Designing a minibinder against a bacterial carboxylesterase

Our target is bacterial carboxylesterase 2, an enzyme that hydrolyzes esters. The site we are looking at consists mostly of loops, with some strand and helix alongside.

Here is the target sequence: MQTKSDFLVVETGKKPVASVIWAHGLGADKYDFESIIPMLDLPDSLPIRFIFPNAPIRPITVNGGMEMRGWYDIRSISINEKEDSEGVKESARTLAVLIEEQVSLGIPSSRIILAGFSQGGAIALYQGLQHPQQLAGIIVLSSYLPLHNTLDEILSEFASSTPVFMGHGSQDPIVPVELGLFTRDLLLERKIDVQWRTYPMGHSVSIEEIADLGKWLINLLRK

And here is our starting minibinder, 64 residues long: MISPDERLDLLEEIAKFPFFFQEFKSARVGSIREFRYKSPATGKRYRLTVRRDEDGISIEIEEL

Modelled complex:
Amino acid sequence: MQTKSDFLVVETGKKPVASVIWAHGLGADKYDFESIIPMLDLPDSLPIRFIFPNAPIRPITVNGGMEMRGWYDIRSISINEKEDSEGVKESARTLAVLIEEQVSLGIPSSRIILAGFSQGGAIALYQGLQHPQQLAGIIVLSSYLPLHNTLDEILSEFASSTPVFMGHGSQDPIVPVELGLFTRDLLLERKIDVQWRTYPMGHSVSIEEIADLGKWLINLLRK
Amino acid sequence: MISPDERLDLLEEIAKFPFFFQEFKSARVGSIREFRYKSPATGKRYRLTVRRDEDGISIEIEEL
Repeated sequence: MQTKSDFLVVETGKKPVASVIWAHGLGADKYDFESIIPMLDLPDSLPIRFIFPNAPIRPITVNGGMEMRGWYDIRSISINEKEDSEGVKESARTLAVLIEEQVSLGIPSSRIILAGFSQGGAIALYQGLQHPQQLAGIIVLSSYLPLHNTLDEILSEFASSTPVFMGHGSQDPIVPVELGLFTRDLLLERKIDVQWRTYPMGHSVSIEEIADLGKWLINLLRK
Repeated sequence: MISPDERLDLLEEIAKFPFFFQEFKSARVGSIREFRYKSPATGKRYRLTVRRDEDGISIEIEEL
């Protein structure tokens, strides 16, 4: 059970008008993406609350059972095989709880964004597509849709009106760009608005990607 | 403190894991991360403390 204090909160100004819940990748922690906030170049007129939760510490099968922060177990080098469906669902519920907490603090769900990198992007997408209220958008960096065969079962009535930003390294050796492209195509087939960008990098984030994301966020959150 | 030979053997063992070292390539300077691992080769349990600094990464290994 994750405590209420096991996340980092960073606000870019007083009286935030939107919230971003950002899930880190395997083995990282709640501090991993804090440094991207100034790189987004957000205007002062758009104060945003960022929430960075910690994944639970769990043994990771493909890493010899090494205990590290992970949203779900990885059981194969082909990361979309032998998926840990219980772990994905558990972590998606954690994101849903964080959304409801932001709503209780006065940020309507239609101004909340789920975001993540790698494993974090996977659970952000999984929960974002099934969330039972309108979200502002979903950010999916170097990632994919887990449990993709369940897509039509999990889609909420709000999924087709929830924009998605997908950024991916074209030379990613960990999450092959082809898996990101497959995910994009699944969403486009369901009429979801996807902005898809690739960058000349591996399994990483780049300054150019974060600048593009900042522009997307500003356009998304116009008053 | 573990011997230099034991340290080398352990590092060679974990270097085989496909999703362990990748996370440190993008870690911010000043990051400290802690991992726990049980070696199947020896049955021993370890704490690994990985630090990212300006000069690179350092790994401290402590047997539990």

Every structure and outcome you will meet is computed, with nothing measured at the bench.

At the start, binder F19 reaches from a loop to the target's hydrophobic V62, I74, I77, I79 and I174, and makes a backbone hydrogen bond to N63. Binder I14, F17, F20, F35 and Y37 gather around target M66. On the binder's first strand, R36 pairs backbones with target E67, and R33 forms a salt bridge with target D32. We build each variant from the best design so far, called the reference, and compare the two.

1. Introduced into the reference, F20->Y and R28->M produce a predicted loss in binding. In the binder's second helix, the tyrosine keeps target M66 but loses M68, while loop residue 28 trades a faint touch on target Y31 for one on S35. Contacts with target E67 and G64 also thin out. The added hydroxyl may suit the methionines poorly, though either replacement could be responsible.

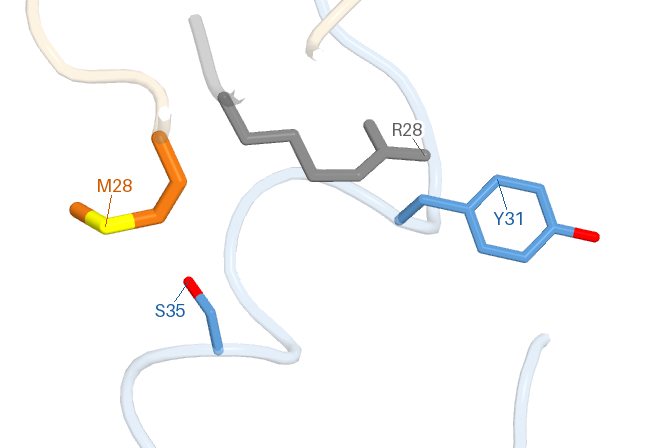
R28->M near target Y31 and S35, with the old side chain gray, the new one orange and target residues blue. In every panel, a dashed line is a polar contact in that particular model; the discussion ignores those that don't recur across predictions.

2. The bottom line on F17->T: much poorer predicted binding. This loop phenylalanine rests against target N63, G64 and M66, and with threonine the binder can no longer be placed reliably. A small, branched side chain probably cannot cover the surface that the ring does.

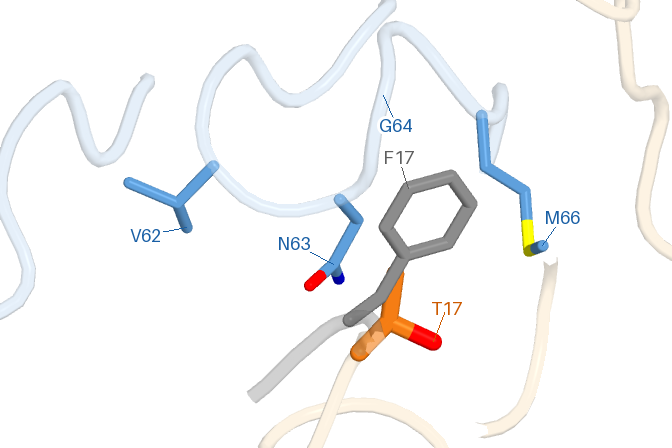
F17->T beside target V62, N63, G64 and M66.

3. The variant with F19->L and Y37->F is expected to bind far less avidly than the reference. Leucine retains target V62, I74 and the N63 hydrogen bond, but loses I77, I79 and I174. On the binder's strand, residue 37 lets go of target G64. Leucine is hydrophobic too, so its shorter reach may be part of the problem.

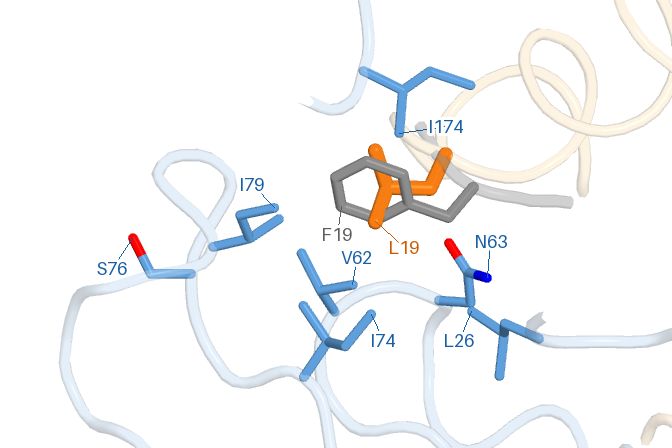
F19->L among target V62, N63, I74, I79 and I174.

4. Per the model, F19->E with R33->M probably lowers affinity. Glutamate meets only target V62 and N63, while methionine exchanges target A28 and the D32 salt bridge for G27. The binder shifts, gaining some contacts but loosening its F17 and P18. Both a charge beside a greasy patch and a broken ion pair could contribute.

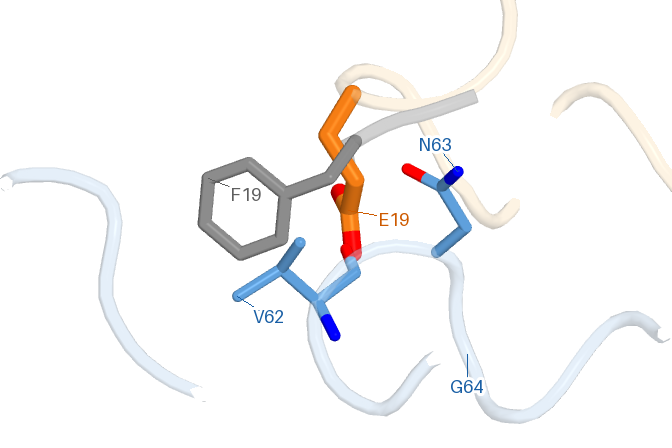
F19->E near target V62, N63 and G64, with the old binder laid onto the new pose.

5. Together, F17->H and F20->N produce a large loss in computed binding. The two phenylalanines cover target N63, G64, M66 and M68 between them, and their polar replacements yield no dependable binding arrangement. Methionine sits well against aromatic rings, and weakening that pairing is a plausible cause.

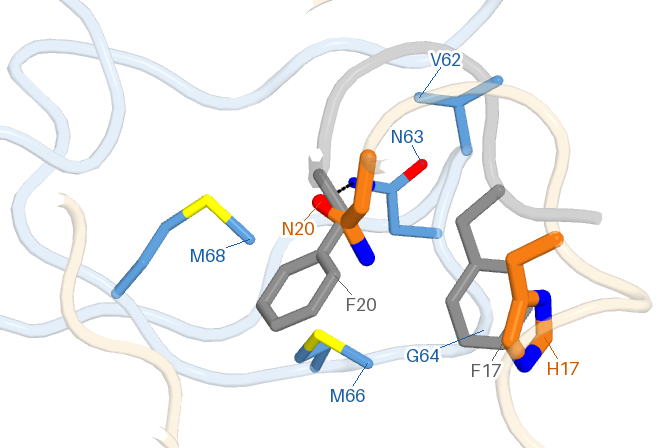
F17->H and F20->N beside target N63, G64, M66 and M68.

6. For F17->S with F19->D, the bottom line is much poorer predicted binding. We remove both the ring lying on target N63, G64 and M66 and the ring among the target's isoleucines. The binder's placement becomes uncertain, presumably because small polar groups cannot stand in for so much hydrophobic surface.

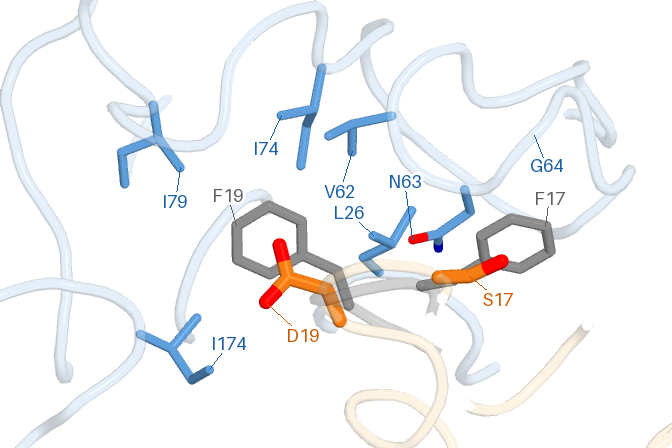
F17->S and F19->D near target V62, N63, G64 and I74, with the variant laid onto the earlier pose.

7. The E23->I variant is predicted to bind more avidly than the reference. Glutamate, in the binder's second helix, only grazes target L26, whereas isoleucine settles against it. The gain could come from that packing or from taking a charge away from a nonpolar surface. We carry this replacement forward.

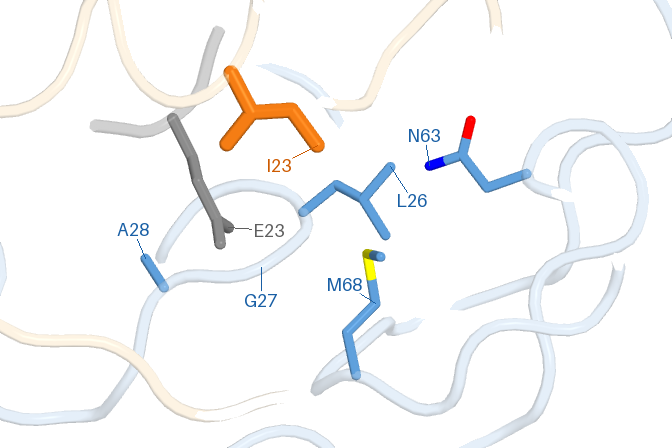
E23->I beside target L26, G27, A28 and M68.

8. According to the model, I23->Q probably leaves affinity about the same. Glutamine gives up close packing on target L26 and merely brushes L26, G27, A28 and M68. Since a neutral polar residue does about as well, the earlier gain may owe more to removing the charge. We keep isoleucine.

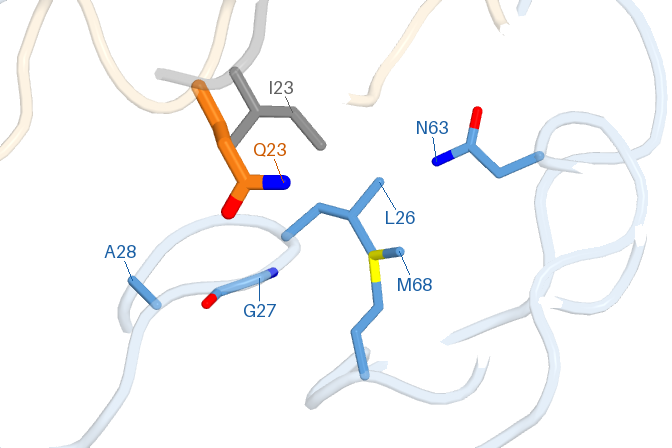
I23->Q beside target L26, G27, A28 and M68.

9. Put into the reference, F19->N and Y37->L produce a loss in modelled binding. Asparagine hydrogen-bonds to target N63 but abandons the hydrophobic cluster, and leucine comes away from target M66. A new salt bridge from binder R45 to target E67 apparently cannot make up the difference.

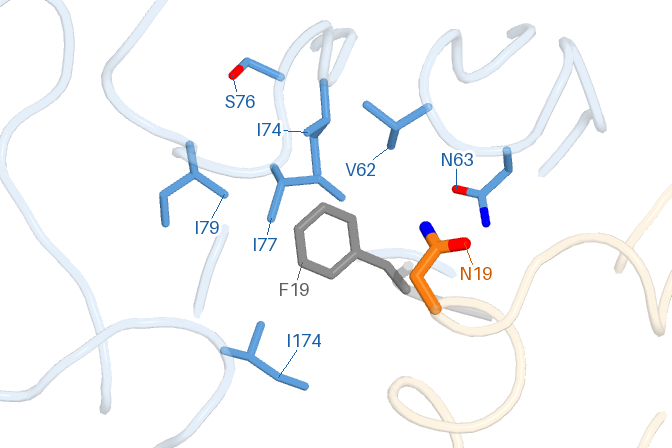
F19->N among target V62, N63, I74, I77 and I174.

10. The verdict on I14->A with F17->R: far poorer predicted binding. Binder I14, in the first helix, shares target M66 with F17, which also covers target N63 and G64. Trimming one and charging the other leaves no convincing complex. This fits a need for the ring at 17, although we cannot separate the two effects.

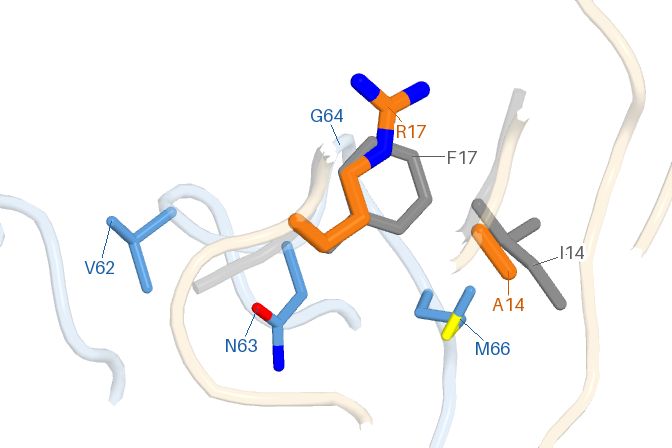
I14->A and F17->R near target N63, G64 and M66.

11. With Q22->W and Y37->I, the binder is expected to hold less avidly than the reference. Helix residue 22 still meets target I174, and strand residue 37 still meets target M66. New contacts appear elsewhere, but binder P18 loses target V62, and F19 loses its hydrogen bond to target N63. The new shapes may be nudging that binder loop out of place.

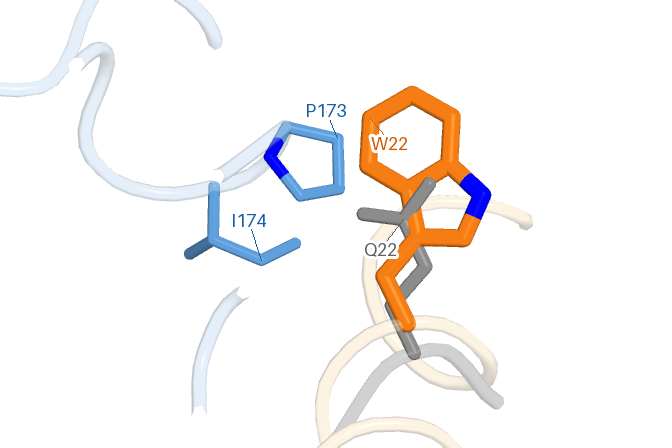
Q22->W beside target P173 and I174.

12. Per the model, F35->Y with P40->K probably boosts affinity. On the strand, tyrosine preserves the ring's contacts with target M66 and M68, and adds packing and a hydrogen bond to the backbone of G27. In a loop, lysine reaches target G64, where proline had no steady partner. Either addition could be helping, and both go forward.

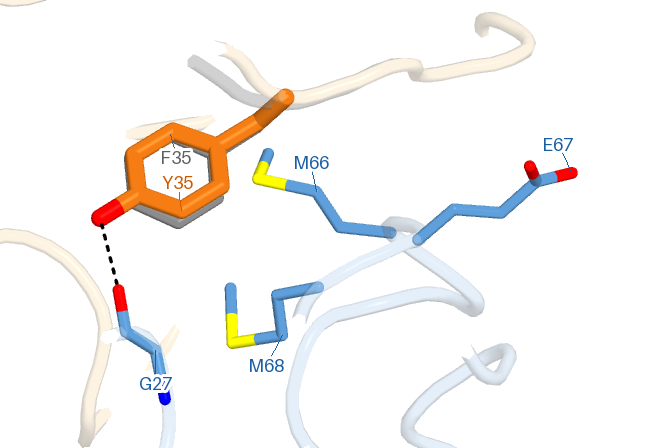
F35->Y beside target G27, M66, E67 and M68.

13. Introducing F19->A and I23->F produces a large predicted loss in binding. Alanine leaves the target's hydrophobic cluster, loses the hydrogen bond and just skims N63. Residue 23, which in this reference contacts target L26, G27 and M68, keeps only L26. A ring added on the helix seems no substitute for one removed from the loop.

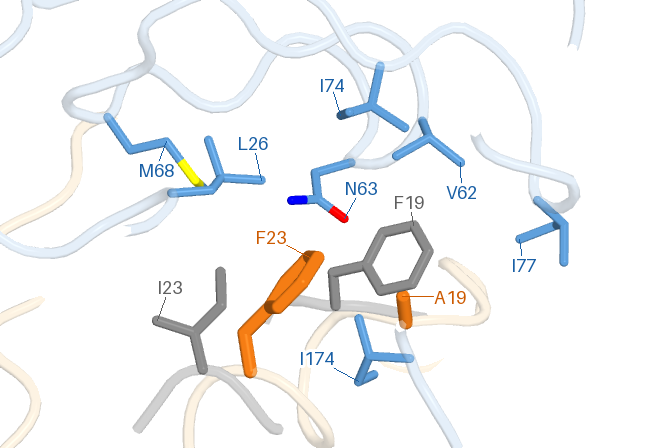
F19->A and I23->F near target L26, V62, N63, M68 and I74.

14. The bottom line on Q22->H with K25->N, both in the second helix: improved predicted binding. Histidine stays against target I174, and asparagine lightly touches target S204, where lysine had no lasting contact. Binder R28 gains a hydrogen bond to the backbone of target Y31, while I23 loses target L26. These contacts do not clearly explain the gain. Both replacements join the reference.

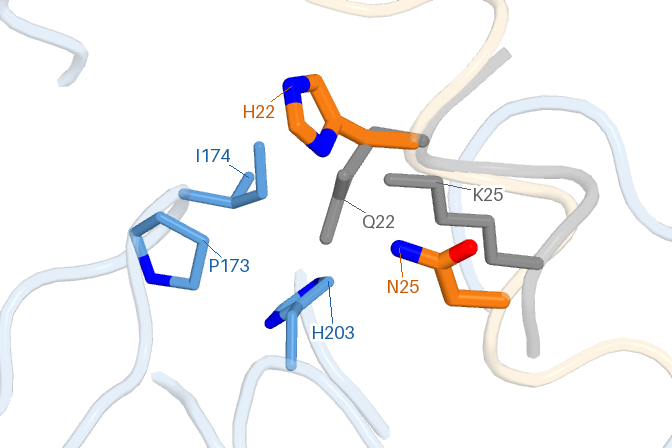
Q22->H and K25->N near target P173, I174 and H203.

15. The P18->Y variant is predicted to bind less avidly than the reference. Tyrosine makes a hydrogen bond to the backbone of target P173, but sacrifices proline's packing on V62 and I77. Neighboring binder F19 loses target I77 as well, which suggests that the rigid proline helps shape this loop.

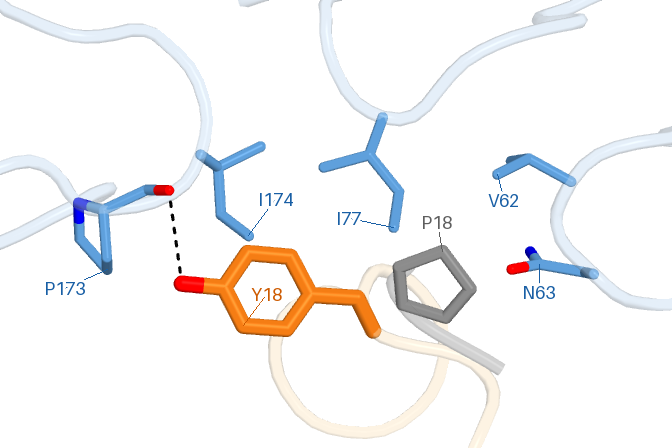
P18->Y among target V62, I77, P173 and I174.

16. In the model, F19->Y with F20->D probably lowers affinity. Tyrosine keeps the bond to target N63 and picks up L26, but loses I77 and I79. Aspartate leaves target M66 and M68, and contacts along the binder's second helix rearrange. A charge facing methionines is a likely cost, though the hydroxyl may matter too.

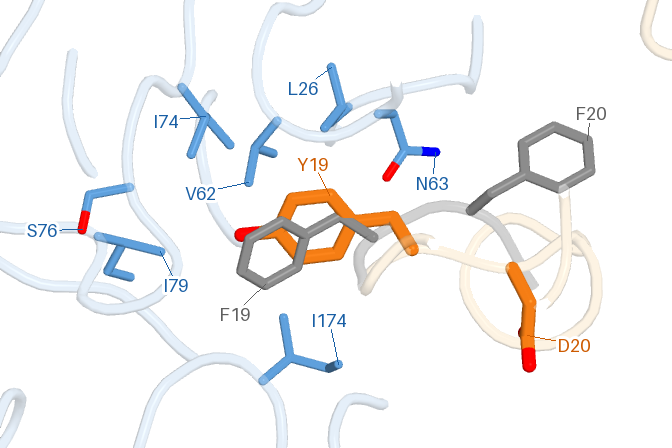
F19->Y and F20->D with target L26, V62, N63, I74 and I174.

17. Added to the reference, I32->V and K40->L produce no net change in predicted binding. Strand residue 32 only skirts target D29 either way, and leucine touches target G64 more lightly than lysine does. Both positions appear to tolerate these changes, and the reference stands.

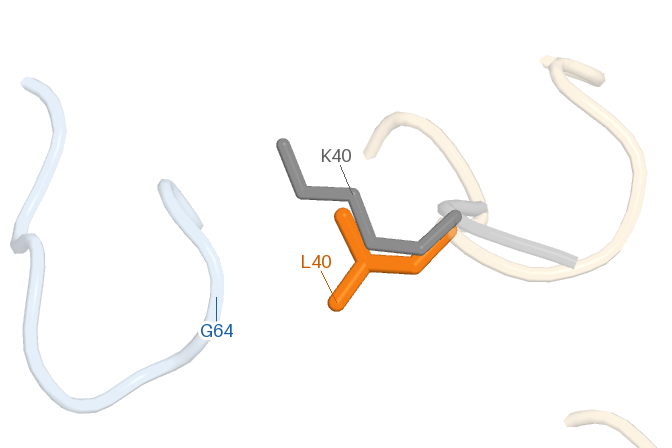
K40->L beside target G64.

So our best design carries Q22->H, E23->I, K25->N, F35->Y and P40->K, and it is predicted to bind far better than the start, with a confidently modelled interface.

Here is its sequence: MISPDERLDLLEEIAKFPFFFHIFNSARVGSIREYRYKSKATGKRYRLTVRRDEDGISIEIEEL

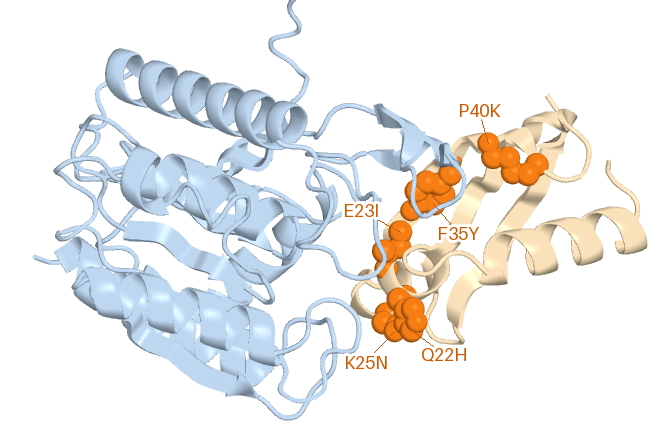
The whole final complex, with the target pale blue, the binder pale orange and side chains that differ from the start as orange spheres.

What does this target want from a binder? The predictions favor a hydrophobic center: F17 over target N63, G64 and M66, P18 against target V62 and I77, F19 among the target's isoleucines, and F20 on its methionines. Positions 17 and 18 have support from single replacements. Positions 19 and 20 change only alongside others, but every such variant fares worse.

Around that center, the favored design keeps I14 and Y37 on target M66, R33 paired with target D32, and the backbone of R36 bonded to target E67. It has an uncharged residue at 23, and it includes Y35 with K40 and H22 with N25, each supported as a pair, although leucine also serves at 40. The predictions argue against shrinking the central rings, making them polar or charged, or trading the loop's packing for a hydrogen bond at the edge.